# Shaping a minibinder against an archease domain

The target is an archease domain-containing protein from Cystobacterineae: MESGTHQFEPHVSEVQLRISGTGLPELFEEAGYALAELMLGEAPLPQPSPASAVEHVALVAADTEALLVDWLNELIARSDLAKRVYTDLVVDELQERSLRAHIRGVSPPVLKTAVKAATFHGLELHEHDDGFTATVVLDV

The starting design is a 78-residue minibinder: MTREERLRWARSLLDALEQNLEYVIERMEKKGIEPPEDPNESFFSLGFQELVGEAVEEAGNPEDKERFRRLMERIRAL

Predicted starting complex, target first:
């Protein structure tokens, strides 16, 4: 007769980002910087070398909220595929449903946090008199 | 990563991709939004689609591979 048992159950770890910016381009950049800070576990973020490759991002989405999630997921995907963390982010154009940006990154030896995805759970984006705020949940 | 960690990671990505798809469908229907006319554009991050596909392949579960295939069919049908 066994004296004990155990079971491992699936568990999802989440981090909530609350971001602000004086405009939407600044909010998108700040969200990307928050993602980088989470991945690296440090601030201020390391600067890419001047020789680092510039990458271009062009996205279309169903609305601005989806565009923000797609922006973060594109950064997550590129980070994983290239083994790079993007720490220099410039939004070149931002419309309600489209974004163009250029980005540069660093290649760290180890990450503090492996971020899986940005999700639509609890997604909020609000305009205020003095800027914008957003809440995005990350699956880590 | 362990085999169990790879499976959980792939399923989390599949869940996220599906949630994205359901959100997009709902917004297209309720707001009358049309898909991009340019076939090289998508309402879905192409990098993220690639990430999901690679995670599913590495984890190797046949049911998860079939789930990914069906999600991609739905995305392409939009």
């Amino acid at each position: 007769m066994e004296s004990g048992t155990h079971q491992f159950e699936p568990h999802v770890s989440e981090v909530q980002l609350r971001i602000s910016g004086t405009g939407l381009p600044e909010l998108f950049e700040e969200a990307g910087y928050a993602l980088a800070e989470l991945m690296l576990g440090e601030a201020p973020l390391p600067q890419p070398s001047p020789a680092s490759a510039v990458e271009h991002v062009a996205l279309v989405a169903a609305d601005t909220e989806a565009l923000l999630v797609d922006w973060l997921n594109e950064l997550i995907a590129r980070s994983d595929l290239a083994k790079r963390v993007y720490t220099d982010l410039v939004v070149d154009e931002l419309q309600e449903r489209s974004l163009r940006a250029h980005i540069r990154g660093v290649s760290p030896p180890v990450l503090k946090t492996a971020v899986k995805a940005a999700t639509f759970h609890g997604l909020e984006l609000h305009e205020h008199d003095d800027g914008f705020t957003a809440t995005v949940v990350l699956d880590v | 990563m362990t085999r169990e960690e790879r499976l959980r990671w792939a399923r989390s990505l599949l869940d996220a991709l599906e949630q994205n798809l359901e959100y997009v469908i709902e917004r297209m229907e309720k707001k009358g939004i049309e898909p991009p006319e340019d076939p090289n554009e998508s309402f879905f991050s192409l990098g993220f689609q690639e990430l999901v596909g690679e995670a599913v392949e590495e984890a190797g579960n046949p049911e998860d591979k079939e789930r990914f295939r069906r999600l991609m069919e739905r995305i392409r049908a939009l």

The site centers on a target helix carrying D70, N73, E74, A77, D80 and L81, flanked by target residues V60 to D63 and K116 to F120. The binder meets it with two helices and the loop between them. All structures and outcomes here are computed, and none has been measured experimentally.

## 1. G47A/E54K

In binder helix 2, G47 hydrogen-bonds through its backbone to target E74, and E54 grazes target L81. Predicted binding is greatly improved, and this mutant becomes the working design.

A47 sits lightly against the target helix, while K54 forms a salt bridge with target D80, despite the nearby positive charge of target K83. Binder F48 also gains contact with target A77. Alanine's preference for helices and the new charge pair could each contribute.

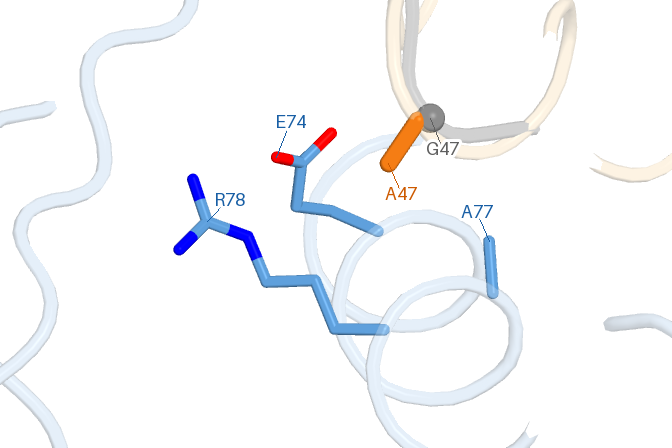
G47A beside target E74, A77 and R78, with the old residue gray, the new one orange and target residues blue. Only one of the repeated predictions is pictured each time, with dashes for its possible hydrogen bonds; some don't hold up in repeat predictions, and the text doesn't count them.

## 2. I33R/F48P

Binder loop residue I33 rests on target A62, and F48 in helix 2 covers target N73, A77 and A117. The pair sharply reduces predicted binding.

R33 pairs with target E96 but approaches the like-charged R97. P48 loses target A117, and helix 1 loses two hydrogen bonds to the target. Proline may distort helix 2, though either substitution could be responsible.

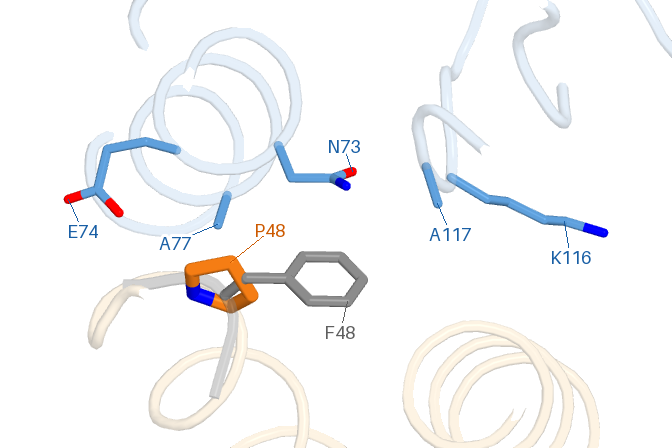
F48P with target N73, A77 and A117.

## 3. I33E/E50L

This mutant replaces binder I33, against target A62, and helix 2 residue E50, against target L81. Predicted binding is greatly reduced.

E33 gains a salt bridge with target R97, while L50 only brushes L81. The charge pair may be a poor trade for nonpolar packing.

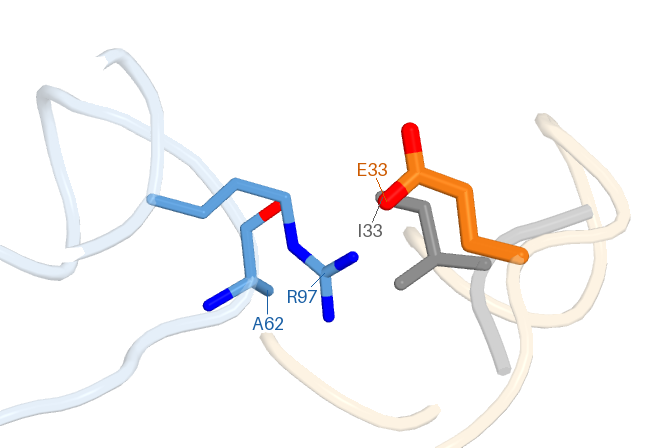
I33E with target A62 and R97.

## 4. I33M/K54L

Binder I33, on target A62, now changes alongside K54, the partner of target D80. The result is a large reduction in predicted binding.

M33 lies against target A62 and R97, but L54 cannot keep the salt bridge. That loss or methionine's greater flexibility might account for the drop.

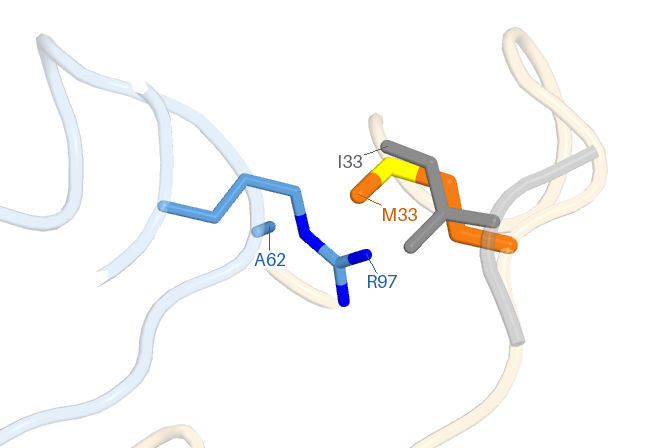
I33M with target A62 and R97.

## 5. I33Y/E41R

In the binder loop, I33 and E41 contact target A62 and V60, respectively. Predicted binding is strongly reduced.

Y33 reaches target A62 and D63, and R41 stays on V60, so local contacts offer little explanation. The distant bridge from binder K54 to target D80 disappears, possibly reflecting a shifted fit.

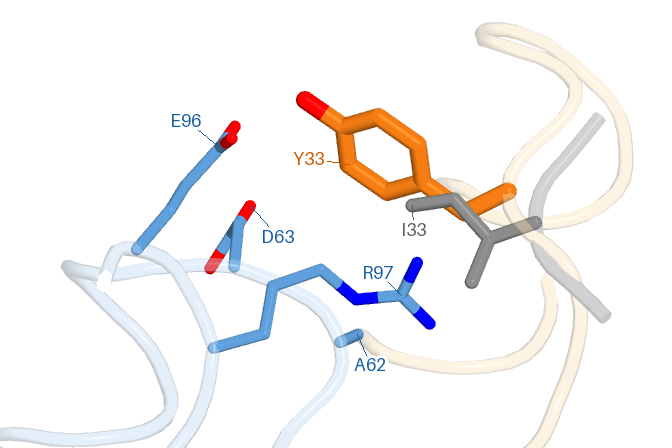
I33Y among target A62, D63, E96 and R97.

## 6. N20L/S42G

N20 in binder helix 1 hydrogen-bonds to target D70 and touches F120, while loop residue S42 skims target V60. Together the substitutions greatly reduce predicted binding.

L20 retains the F120 contact but loses the hydrogen bond, and G42 remains peripheral. Leucine may be too bulky here, or glycine may loosen the loop.

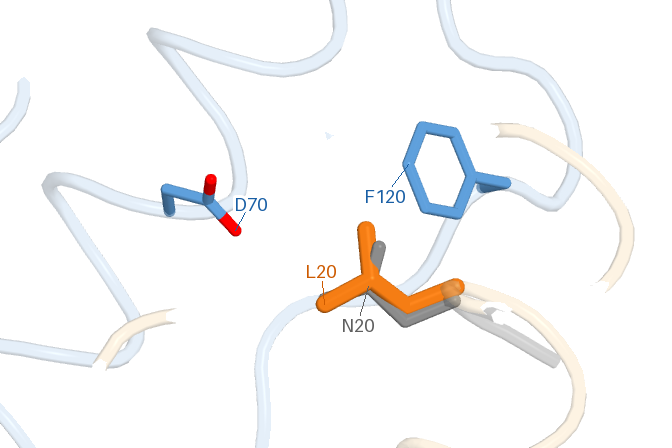
N20L with target D70 and F120.

## 7. F44Y/F48I

Binder loop residue F44 just reaches target D70, whereas F48 spans target N73, A77 and A117. Predicted binding is much reduced.

Y44 adds no contact. Like proline, I48 loses target A117, and the same two helix 1 hydrogen bonds vanish. This shared pattern suggests that the F48 ring helps seat the whole binder.

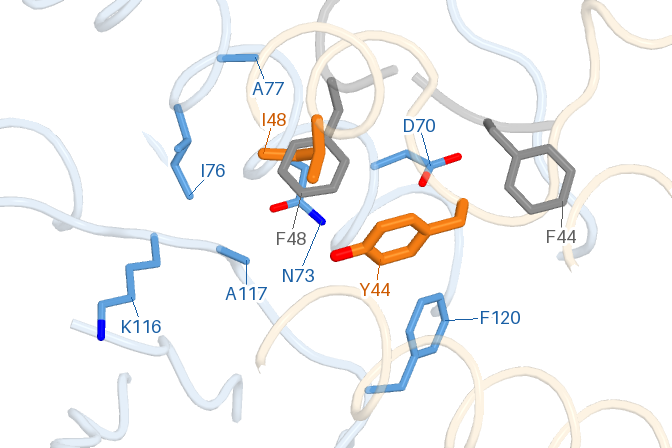
F44Y/F48I with target D70, N73, A77 and A117.

## 8. Q19E/E50L

Q19 in binder helix 1 lightly touches target T119, F120 and H121, and binder E50 leans on target L81. Predicted binding is essentially unchanged, so the working design stays.

E19 hydrogen-bonds to the target F120 backbone, while L50 makes less contact with L81. Tolerance of E50L here points to I33E as the likelier problem in mutant 3.

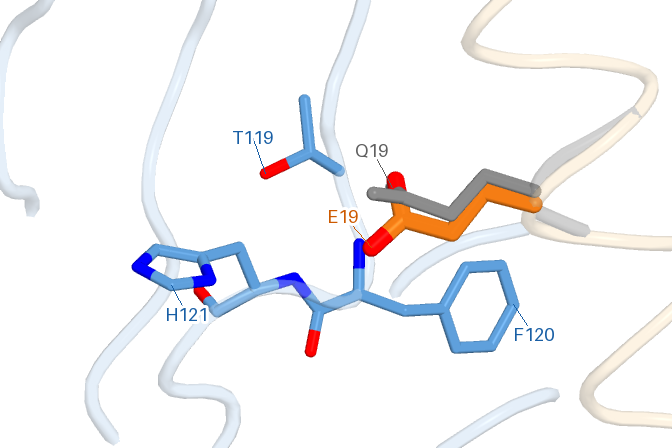
Q19E with target T119, F120 and H121.

## 9. R8E/N20A

In binder helix 1, R8 has no lasting target contact, and N20 engages target D70 and F120. Predicted binding is improved, and both substitutions join the working design.

E8 forms a salt bridge with target K116, which binder L13 now touches too. A20 keeps target F120 without bonding to D70. Either substitution could supply the gain, but that hydrogen bond appears dispensable.

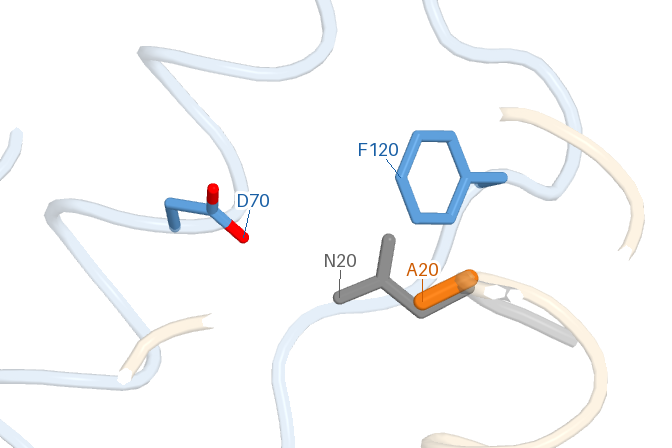
N20A with target D70 and F120.

## 10. F44I/L51Y

Binder F44 grazes target D70, while L51 in helix 2 sits on target A77 and D80. This mutant improves predicted binding and becomes the working design.

Y51 extends the packing to target I76 and hydrogen-bonds to the target K116 backbone. I44 stays marginal, but binder Q19 and S45 gain hydrogen bonds to target F120 and D70, respectively. The larger ring plausibly fills the site better, although F44I may contribute.

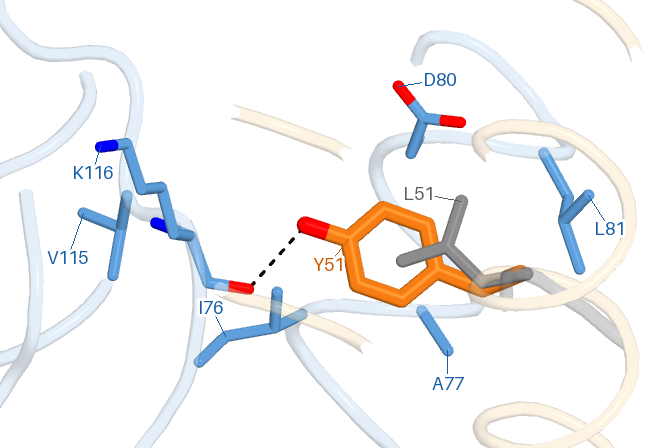
L51Y with target I76, A77, D80 and K116.

## 11. W9R/Q19E

W9 in binder helix 1 lies against target A114 and K116, and Q19 bonds to the target F120 backbone. Predicted binding is about the same, and neither substitution is kept.

R9 exchanges the packing for a salt bridge with target D80, perhaps an even trade. E19 preserves glutamine's contacts.

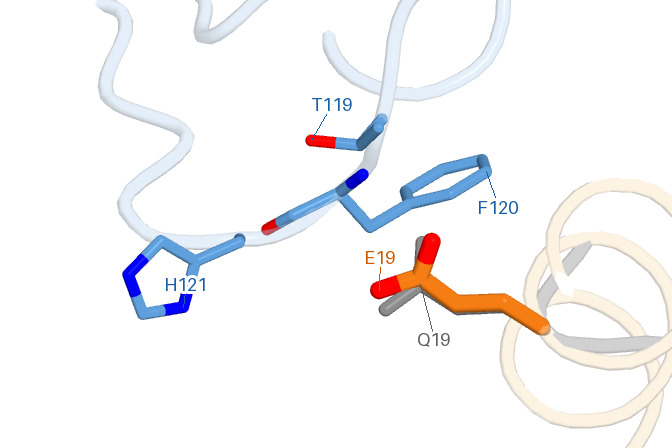
Q19E beside target T119, F120 and H121.

## 12. L46F/E50L

In binder helix 2, L46 brushes target E74 and E50 contacts target L81. Predicted binding is effectively unchanged, leaving the working design in place.

F46 finds no steady partner, and L50 rests on L81. Position 50 seems not to need its charge.

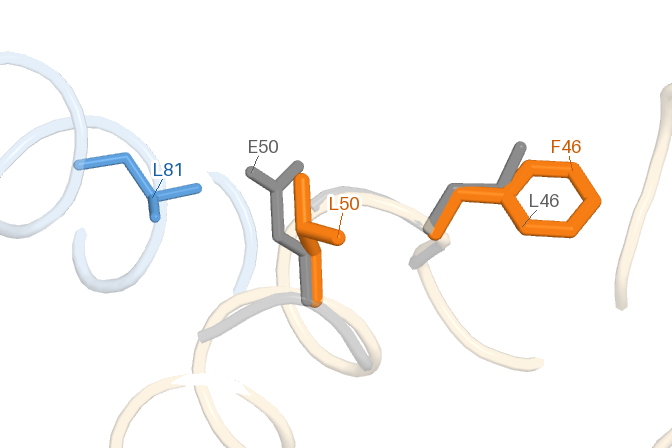
L46F/E50L with target L81.

## 13. E41F/I44K

Binder loop residues E41 and I44 touch target V60 and, faintly, D70. Predicted binding is sharply reduced.

F41 covers target V60 and A61, but binder F43 loses both, and K44 makes no stable contact. Binder I33 also leaves target R97. The new ring may displace F43 and rearrange the loop, though lysine could share the blame.

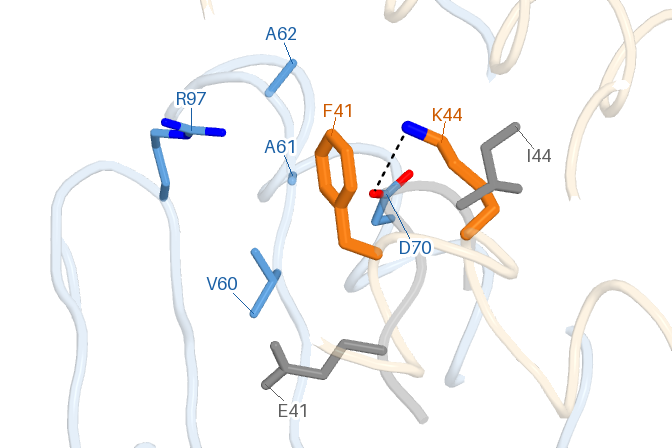
E41F/I44K with target V60, A61, D70 and R97, the old binder overlaid on the new pose.

## 14. R27K/F48L

R27 in binder helix 1 forms a salt bridge with target D63, and binder F48 lies across target N73, A77 and A117. Replacing them greatly reduces predicted binding.

Neither K27 nor L48 keeps a steady target contact. Preserving charge and hydrophobicity is apparently not enough, perhaps because both replacements have less reach.

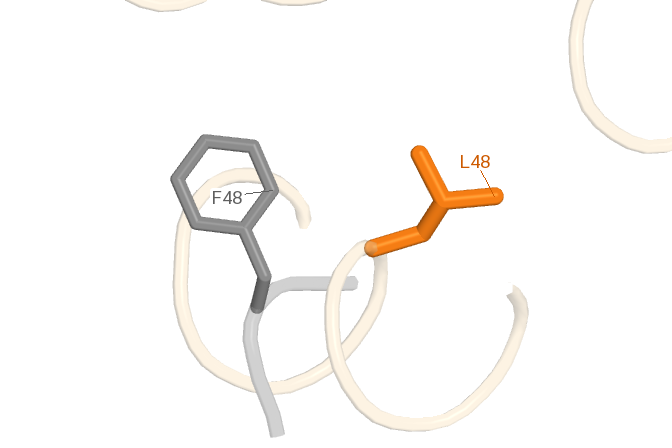
F48L, with the old binder overlaid on the new pose and no target residue within drawing range.

## 15. E8T/K54Q

In the working design, E8 now hydrogen-bonds to the target H11 backbone, and K54 pairs with target D80. Predicted binding is roughly unchanged, and the mutant is set aside.

T8 loses contact, and Q54 settles on target L81. Neither charge looks essential, which raises the possibility that G47A matters more in mutant 1, and N20A in mutant 9.

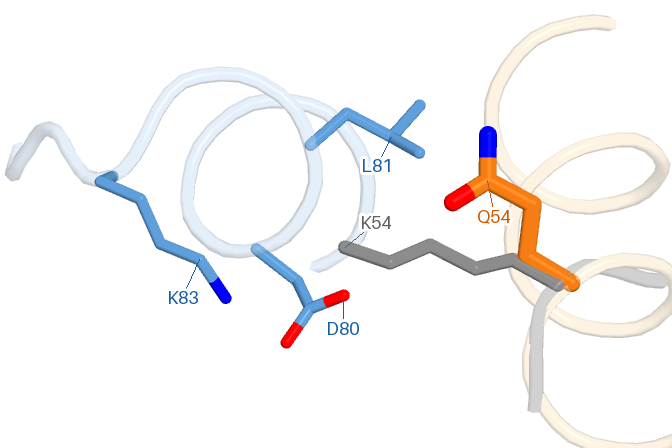
K54Q with target D80, L81 and K83.

## 16. L13D/Y51F

L13 in binder helix 1 touches target K116, while binder Y51 bonds to that residue's backbone and covers target I76, A77 and D80. Predicted binding holds about level, and the working design stays.

D13 makes only glancing contact. F51 retains the packing without the hydrogen bond, suggesting that the ring matters more than the hydroxyl.

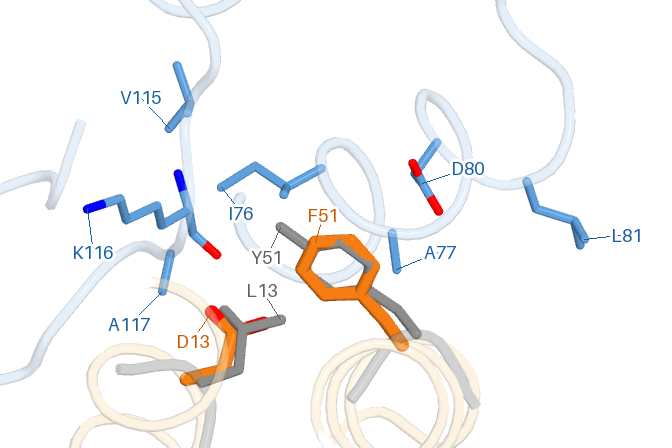
L13D/Y51F with target I76, A77, D80, K116 and A117.

## 17. Q19L/E41D

Binder Q19 both touches and hydrogen-bonds to target F120, and binder E41 rests on target V60. With predicted binding practically unchanged, neither substitution is carried forward.

L19 stays against F120 and D41 against V60, so the hydrogen bond from position 19 seems optional.

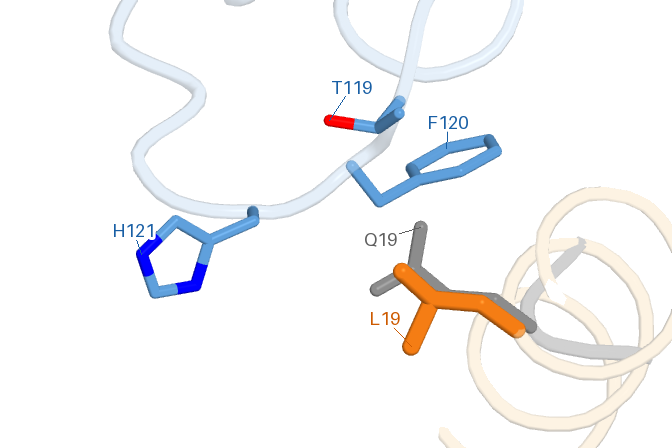
Q19L with target T119, F120 and H121.

## What this target wants

The best design is mutant 10, which carries R8E/N20A/F44I/G47A/L51Y/E54K and has greatly improved predicted binding over the start: MTREERLEWARSLLDALEQALEYVIERMEKKGIEPPEDPNESFISLAFQEYVGKAVEEAGNPEDKERFRRLMERIRAL

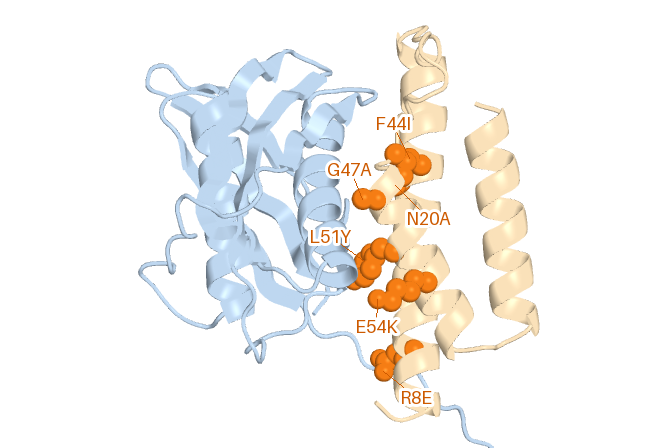
The final complex, with the target pale blue, the binder pale orange and side chains that differ from the start as orange spheres.

The predictions favor aromatic rings on binder helix 2: phenylalanine at 48 over target N73, A77 and A117, and tyrosine or phenylalanine at 51 over target I76, A77 and D80. They also favor designs with small alanines at binder positions 20 and 47, and isoleucine at 33. Because substitutions come in pairs, these individual preferences are inferences.

Around this core, binder Y23 and R27 engage target D63, binder F43 covers target V60 and A61, and binder S45 bonds to target D70 and E74. Of these, only R27 is ever varied. Binder positions 8, 9, 13, 19, 46, 50 and 54 each tolerate at least one replacement.

The predictions argue against removing the binder's F48 ring, replacing I33, shortening R27 or placing bulky residues at 41. An extra salt bridge is no guarantee of better predicted binding, and preserving the fit of the rings and the loop appears to matter more.